# Fitting a minibinder to an archaeal DJ-1/PfpI protein

The surface covered by this binder is a patchwork of short helical stretches and loops, where charged side chains sit among aromatic rings and small polar residues. It belongs to a DJ-1/PfpI domain-containing protein from Archaea, and the sequence here may be just one domain of it.

The target sequence: MRMLIFLPPVDFREESLSTLKLFFDRWGIGYSTTSYTKSECRGKHGASVKPDVHTANVDVHDYDGIVFLDGDGVDTSRLYEFRPLLDLAMVFDNAGKQIWAIGNAVKIVARANIIKGKELSMPKNEETLRLVRLFHGEPSPSSYKISGNLVTISSGPAIESSIDSILSDLNIK

The starting design, a helical minibinder of 64 residues: MKNLDEMTDEELNALIIQVADEGNKEEVDEAYYEFGEALAGLSSEEQKKAFTEFKKELLKEFLQ

This is the structural model for those sequences.
């Protein structure tokens, strides 16, 4: 199993990335990082990560899913308005691949119009709720939710308490 | 000419999706990647304004 992790170019949540890598390593899950910047992505606390592949060069067939990482940069760079990123989510969805959205990154998958009729976990705020409802998603109070190929985690801090259950449930197949 | 200055961000986004789906996906994507290179030096508030203006300029090319 191999996952592609999308990093906001700026202010991605470093703790979320570290946690994902730790658990993916434990489960034997390979991963690559992607973003749309030619330079390094910069975390909120100064981490510097050069993406393994630019989003324009992603081949969906190389991966079993994509993770949209959270962070202040999702909002301050308005990533949910960045058409090529929304298209990337749709390409993975059309291919039946796993799509994970963490915290405020749920707005990306909402605007990609791939959440219709799906229950999802999300941050509790009016902007996110409005957007999820606008695109016909069904908000859940749970810390995580699996709806077909869509996996949502309510916040970055919720990854550590949720990810073993998520990976166990997906392996039942 | 469409009245783009009266549109909300939501309306602009929906129209861009429609334009891309009408056979212009590669051109729209390429414009976004070029715009994305320009964002790196802008503050958050500057980026918000820049996105709105970028969307209007992009749509003008397709809505003659």
């Amino acid at each position: 199993m191999r996952m592609l992790i999308f990093l906001p170019p700026v202010d991605f949540r470093e703790e979320s990335l570290s946690t994902l890598k730790l658990f993916f390593d434990r489960w034997g899950i390979g991963y690559s990082t992607t973003s749309y910047t030619k330079s390094e992505c910069r975390g909120k606390h100064g981490a510097s990560v050069k993406p393994d592949v630019h989003t324009a060069n992603v081949d969906v067939h190389d991966y079993d899913g994509i993770v949209f990482l959270d962070g202040d940069g999702v909002d301050t760079s308005r990533l949910y308005e960045f058409r090529p990123l929304l298209d990337l989510a749709m390409v993975f969805d059309n291919a039946g691949k796993q799509i994970w959205a963490i915290g405020n990154a749920v707005k990306i998958v909402a605007r990609a119009n791939i959440i219709k009729g799906k229950e999802l976990s999300m941050p509790k705020n009016e902007e996110t709720l409005r957007l999820v409802r606008l695109f016909h998603g069904e908000p859940s109070p749970s810390s995580y939710k699996i709806s077909g190929n869509l996996v949502t985690i309510s916040s970055g801090p919720a990854i550590e308490s949720s990810i073993d259950s998520i990976l166990s449930d997906l392996n039942i197949k | 000419m469409k009245n783009l200055d009266e549109m909300t961000d939501e309306e602009l986004n929906a129209l861009i999706i429609q334009v891309a789906d009408e056979g212009n996906k590669e051109e729209v994507d390429e414009a976004y990647y070029e715009f994305g290179e320009a964002l790196a030096g802008l503050s958050s508030e500057e980026q918000k304004k820049a996105f709105t203006e970028f969307k209007k300029e992009l749509l003008k090319e397709f809505l003659q």

All the structures and binding outcomes here are computed, and none is measured. Each candidate makes one or two substitutions in the baseline, the best design so far, and is compared with it. Substitutions are always in the binder.

## The second helix and its neighbors

We begin with Y to L at position 33, in the binder's second helix. The starting design has no reliably placed complex, so the tyrosine has no partners we can name. Against the target, this makes for a worse predicted binder. The placement remains uncertain, leaving no contacts to explain the decline.

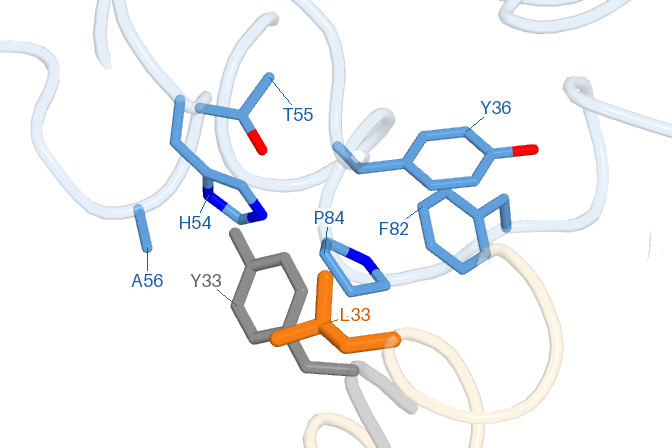
Y to L at position 33 near target Y36, H54 and F82, with the old side chain in gray, the new one in orange and target residues in blue. The close-ups each come from a single predicted structure, whose polar contacts are dashed; a bond that most other predictions lack is treated as absent in the text.

The next candidate pairs E to H at position 10, in the first helix, with E to R at position 37, in the second. Neither glutamate has a known partner. This variant is predicted to bind the target worse, again without a settled position. It loses negative charge at both sites, but their effects cannot be separated.

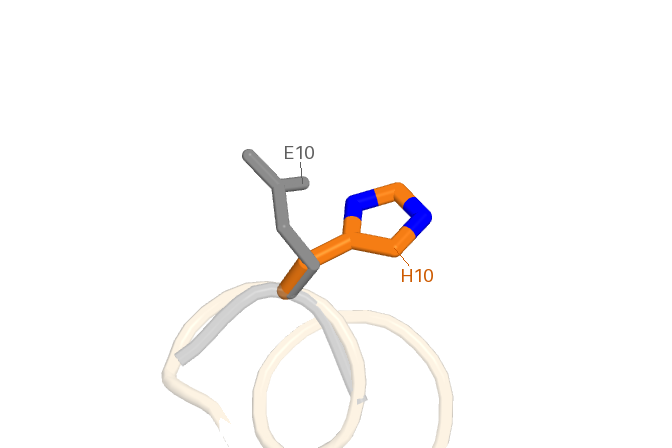
E to H at position 10, with the old binder laid onto the new pose and no target residue close enough to draw.

In the third helix comes Q to F at position 47, replacing a polar side chain whose contacts are unknown. With the phenylalanine, the binder is expected to bind about as tightly. The added ring does not give it a definite resting place, and the baseline stays.

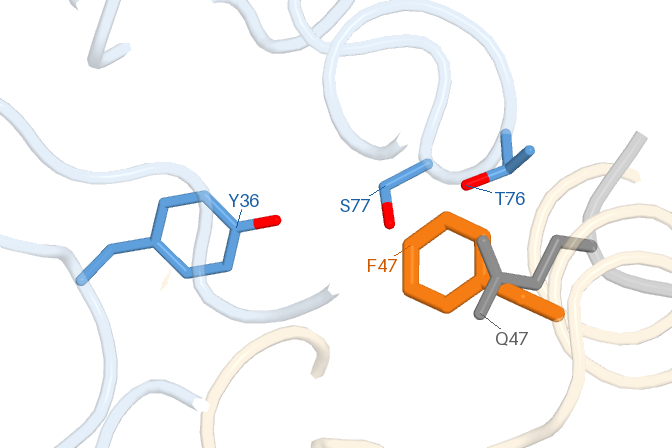
Q to F at position 47, with target Y36, T76 and S77.

Y to L at position 32 trades another unplaced tyrosine for a branched side chain. In the prediction, this seems to diminish affinity. The ring or its hydroxyl may be useful, although the docking is too uncertain to show how.

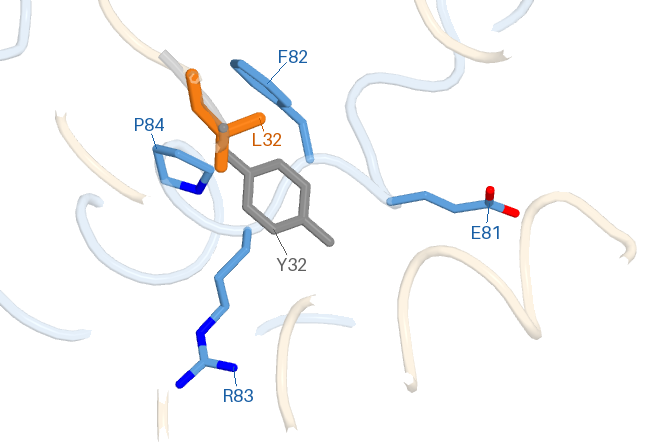
Y to L at position 32, beside target E81, F82, R83 and P84.

Y to F at position 32 then arrives with F to E at position 51, in the third helix. Neither original ring has established contacts. According to the structural model, the pair decreases binding, and no dependable complex emerges. Either the missing hydroxyl or the exchange of a ring for a charge could be responsible.

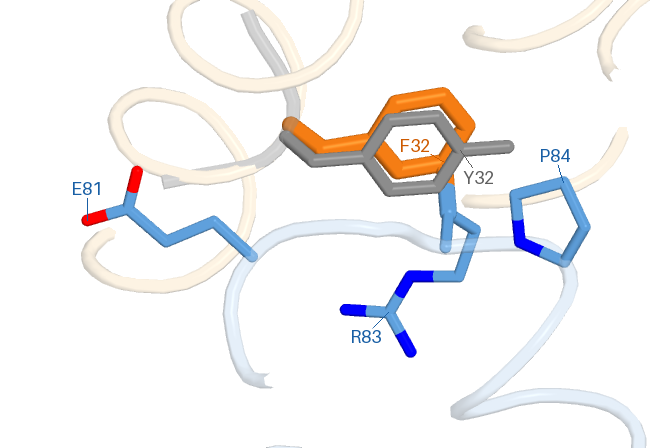
Y to F at position 32 near target E81, R83 and P84, with the old binder laid onto the new pose.

## Positions 17 and 37

I to M at position 17 swaps a first-helix isoleucine, also without assigned partners, for a more flexible hydrophobic residue. The predicted effect on binding is essentially nil. The binder still lacks a clear position on the target, and the baseline is unchanged.

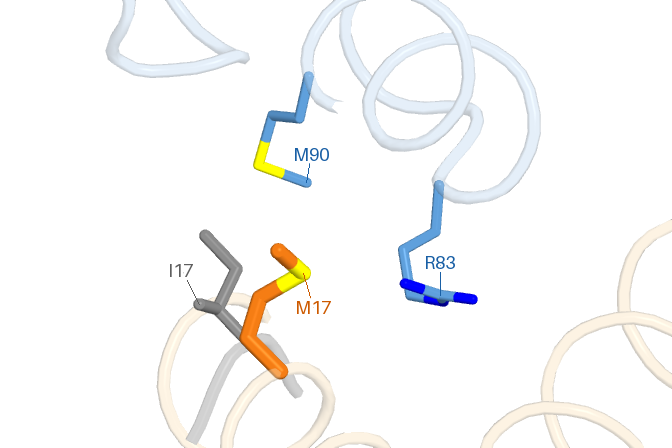
I to M at position 17, with target R83 and M90.

E to N at position 37 replaces the unplaced glutamate with a shorter, neutral side chain. This makes for a binder of about the same predicted strength, still with no trustworthy contacts. The starting design apparently gains little from its charge here.

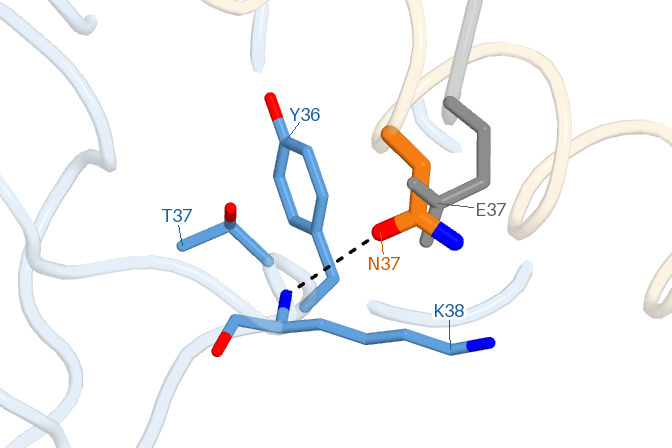
E to N at position 37, near target Y36, T37 and K38.

Both sites now change together, with I to D at position 17 and E to D at position 37, from the same unresolved start. The double aspartate variant is predicted to bind the target better and becomes the baseline.

It also has a well-defined position. Binder D17 forms a salt bridge with target R83, and binder D37 forms one with target K38. Pairing acids with two separate basic residues plausibly fixes the binder's orientation, though neither substitution can take the credit alone.

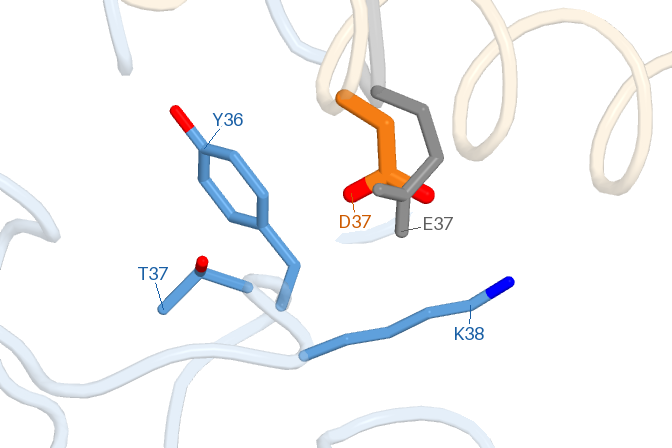
E to D at position 37, beside target Y36, T37 and K38.

## Around target E81 and F82

D to F at position 9 removes a first-helix aspartate that lies close to the like charge of target E81. With this substitution, the binder is expected to bind less tightly, and its placement becomes uncertain again. Removing an apparent repulsion is evidently not enough. The aspartate may be useful near target R78, or the bulky ring may fit poorly.

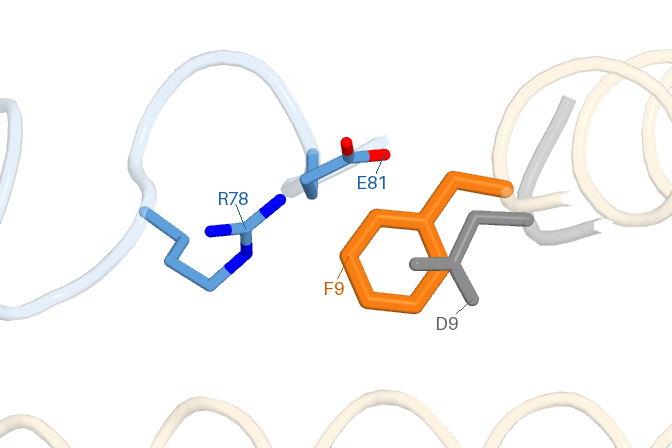
D to F at position 9, with target R78 and E81.

F to Y at position 51 adds a hydroxyl to a ring that rests against target S77, R78, E81 and F82. The substitution seems to leave predicted affinity intact. The tyrosine keeps contact with R78 and E81 only, suggesting that these are the ring's more important partners. The baseline retains phenylalanine.

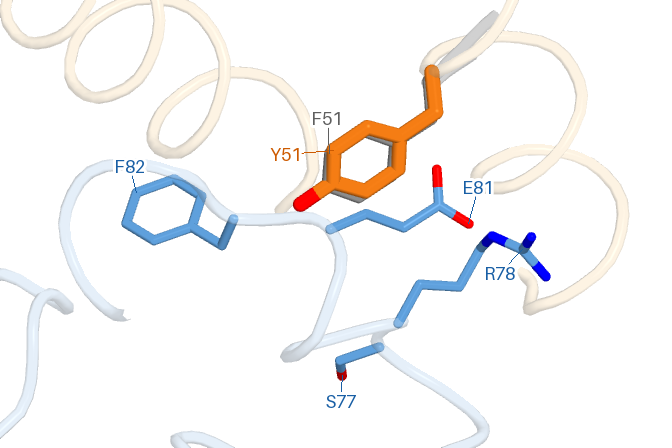
F to Y at position 51, among target S77, R78, E81 and F82.

Next, Y to D at position 33 accompanies D to E at position 37. Binder Y33 nestles among target Y36, H54, A56, F82 and P84 and hydrogen bonds to T55, while binder D37 pairs with target K38. According to the structural model, the combination sharply decreases binding, and the binder loses its defined position. A small, charged aspartate is probably a poor replacement for such a well-surrounded ring, but the longer acid at 37 may contribute too.

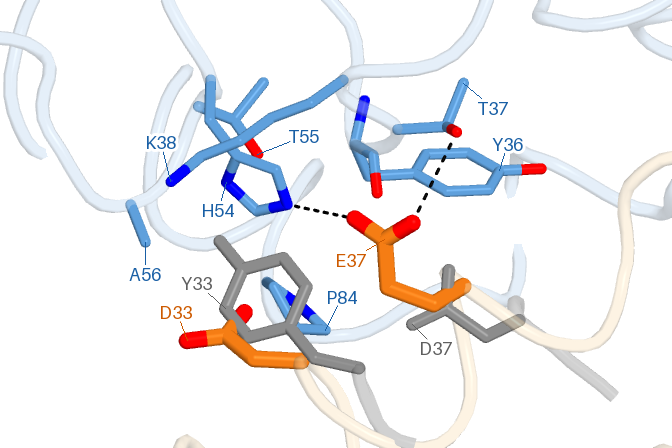
Y to D at position 33 and D to E at position 37, with target Y36, K38, H54, T55 and P84.

## Across the three helices

N to D at position 13 comes with Q to F at position 47. The asparagine only grazes target R111, and the glutamine makes slight contact with target T76 and S77. The predicted effect is favorable, and both substitutions enter the baseline.

Binder D13 forms a salt bridge with R111, despite lying near the negative charge of target E81, and binder F47 settles against S77. Meanwhile, binder D37 trades its salt bridge to target K38 for a hydrogen bond to T37. Either the new charge pair or the added packing could help. F47 alone made no difference earlier, but that was in a binder with no settled position.

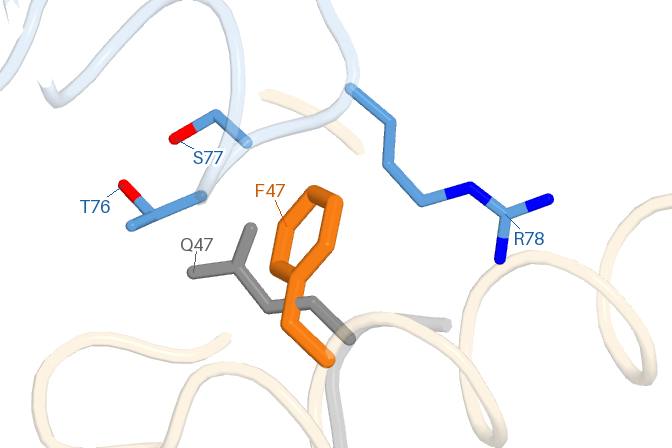
Q to F at position 47, beside target T76, S77 and R78.

A to V at position 20 is combined with Y to V at position 33. The alanine, in the first helix, just brushes target R83, while the tyrosine holds its broad set of contacts around target Y36 and F82. This makes for a far worse predicted binder, with no reliable docking. Valine can supply neither the ring's reach nor its hydrogen bond, which seems the likelier cause, although the change at 20 is not tested alone.

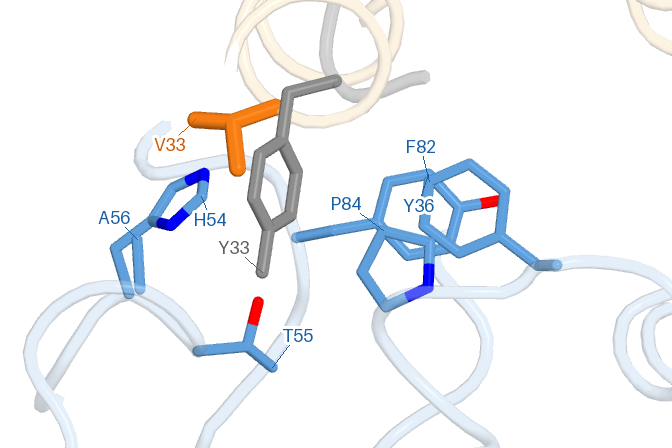
Y to V at position 33, among target Y36, H54, T55, A56, F82 and P84.

K to D at position 48 reverses a charge in the third helix. The lysine lies against target R78, with a backbone hydrogen bond linking the two residues. The aspartate variant is predicted to bind the target better and is carried forward. It keeps that hydrogen bond and adds a salt bridge to R78. Turning neighboring positive charges into an attractive pair likely outweighs the loss of binder D37's hydrogen bond to target T37.

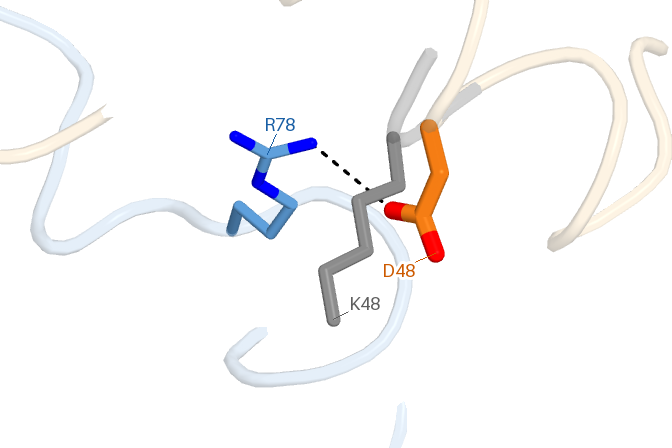
K to D at position 48, next to target R78.

L to S at position 39 changes a second-helix residue that makes no lasting contact with the target. With serine, the binder is expected to bind more tightly, so this becomes the baseline. The serine has no consistent target partner either, and the contacts do not explain the gain.

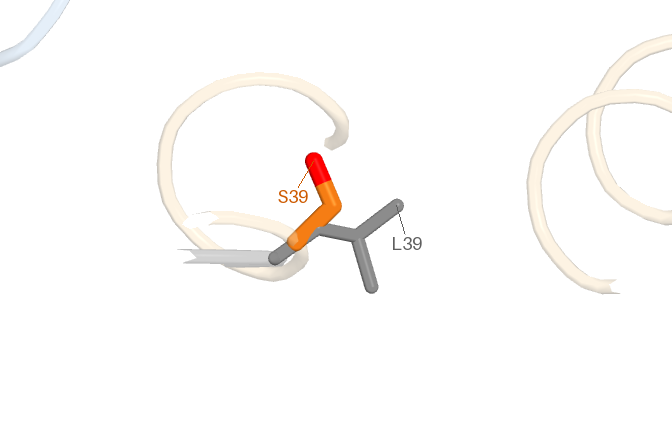
L to S at position 39, with no target residue close enough to draw.

## Facing target R78, E81 and R83

D to E at position 21 is paired with F to P at position 51. The aspartate lightly touches target R83, and the phenylalanine lies against target R78 and E81. In the prediction, the pair seems to diminish affinity greatly, and the complex is no longer well defined. Proline removes the ring and tends to disrupt helices, making it the stronger suspect, though the glutamate cannot be cleared.

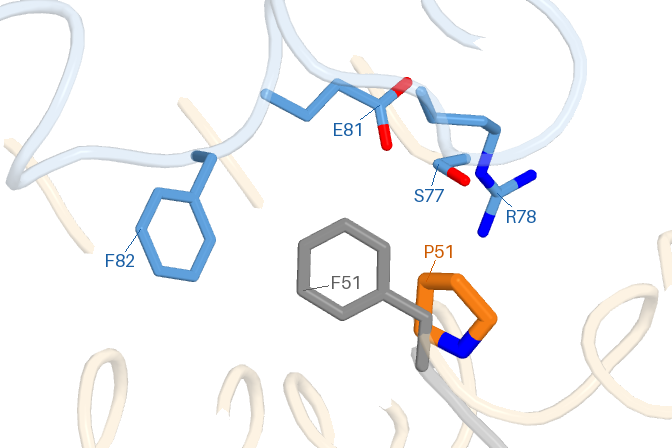
F to P at position 51, near target S77, R78, E81 and F82.

F to I at position 51 replaces that same ring, which spans target R78 and E81, with a branched hydrophobic side chain. According to the structural model, this decreases binding. Isoleucine reaches only R78, and binder D48 loses its backbone hydrogen bond to that arginine, although binder S44 gains contact with target T76. Hydrophobicity alone appears insufficient: a flat ring probably seats the third helix better.

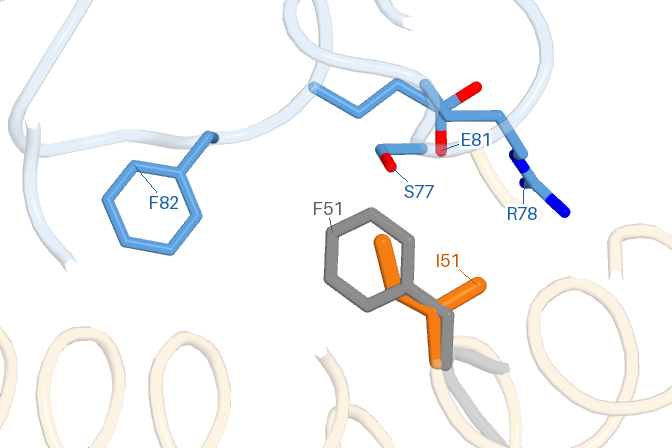
F to I at position 51, with target S77, R78, E81 and F82.

D to E at position 17 and F to W at position 51 enlarge both the acid paired with target R83 and the ring against target R78 and E81. The predicted effect is strongly unfavorable.

Locally, little looks amiss. Binder E17 keeps the salt bridge, and W51 keeps the packing while adding a hydrogen bond to E81. Elsewhere, however, binder E10 loses a salt bridge with target R130, D48 loses its backbone hydrogen bond to target R78, and D9 moves away from target E81. One or both larger side chains may be shifting the binder at the expense of other contacts.

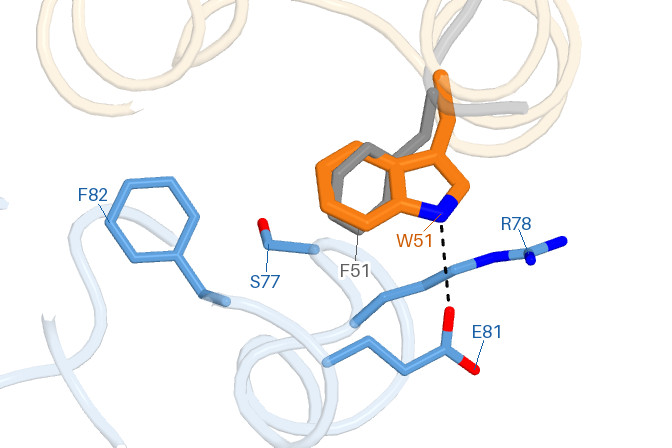
F to W at position 51, among target S77, R78, E81 and F82.

A to W at position 20 puts a large ring where alanine only skims target R83. This makes for a binder of roughly unchanged predicted strength, so the baseline keeps alanine. The tryptophan lies against target R83, D87 and M90 and hydrogen bonds to D87, while binder Y33 gains a hydrogen bond to the backbone of target A56. But binder K25 loses its salt bridge with D87, and D37 loses a hydrogen bond to the backbone of target K38. The gains and losses appear to cancel.

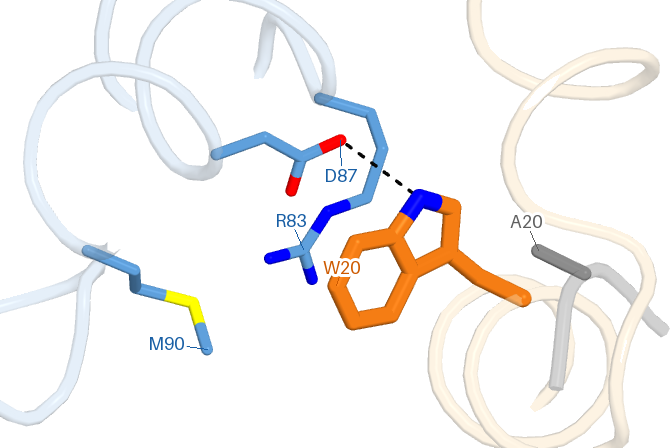
A to W at position 20, beside target R83, D87 and M90.

## What this surface asks of a binder

The best design carries D13, D17, D37, S39, F47 and D48. It has a confidently modelled interface and is predicted to bind far better than the start.

Its sequence: MKNLDEMTDEELDALIDQVADEGNKEEVDEAYYEFGDASAGLSSEEFDKAFTEFKKELLKEFLQ

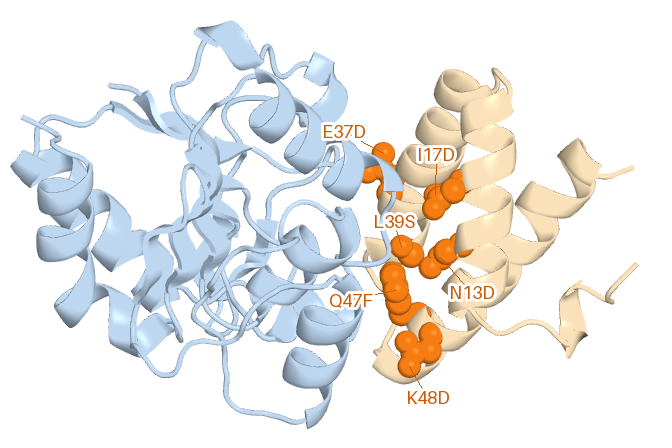
The whole final complex, with the target in pale blue, the binder in pale orange and side chains that differ from the start as orange spheres.

The predictions favor an aromatic center. Binder Y33 contacts target Y36, H54, A56, F82 and P84 and hydrogen bonds to T55, while binder Y32 covers target F82, R83 and P84. Every candidate replacing either tyrosine fares worse. Position 51 suits phenylalanine or tyrosine against target R78 and E81, with binder F47 nearby on target S77 and R78.

Around these rings, the predictions favor acids facing the target's basic residues: binder D9 and D48 at R78, E10 at R130 and D17 at R83. Binder D37 rests against target K38 and hydrogen bonds to its backbone. Binder K25 and K55 supply the opposite charge for target D87 and E81. D13 and S39 also belong to the favored design, though D13's salt bridge to target R111 does not persist and S39's benefit is unexplained.

The models argue against giving up the central rings, returning lysine to position 48, or replacing D9 with a hydrophobic ring. Extra bulk also calls for caution, since the new contacts of a larger side chain can come at the cost of established ones elsewhere.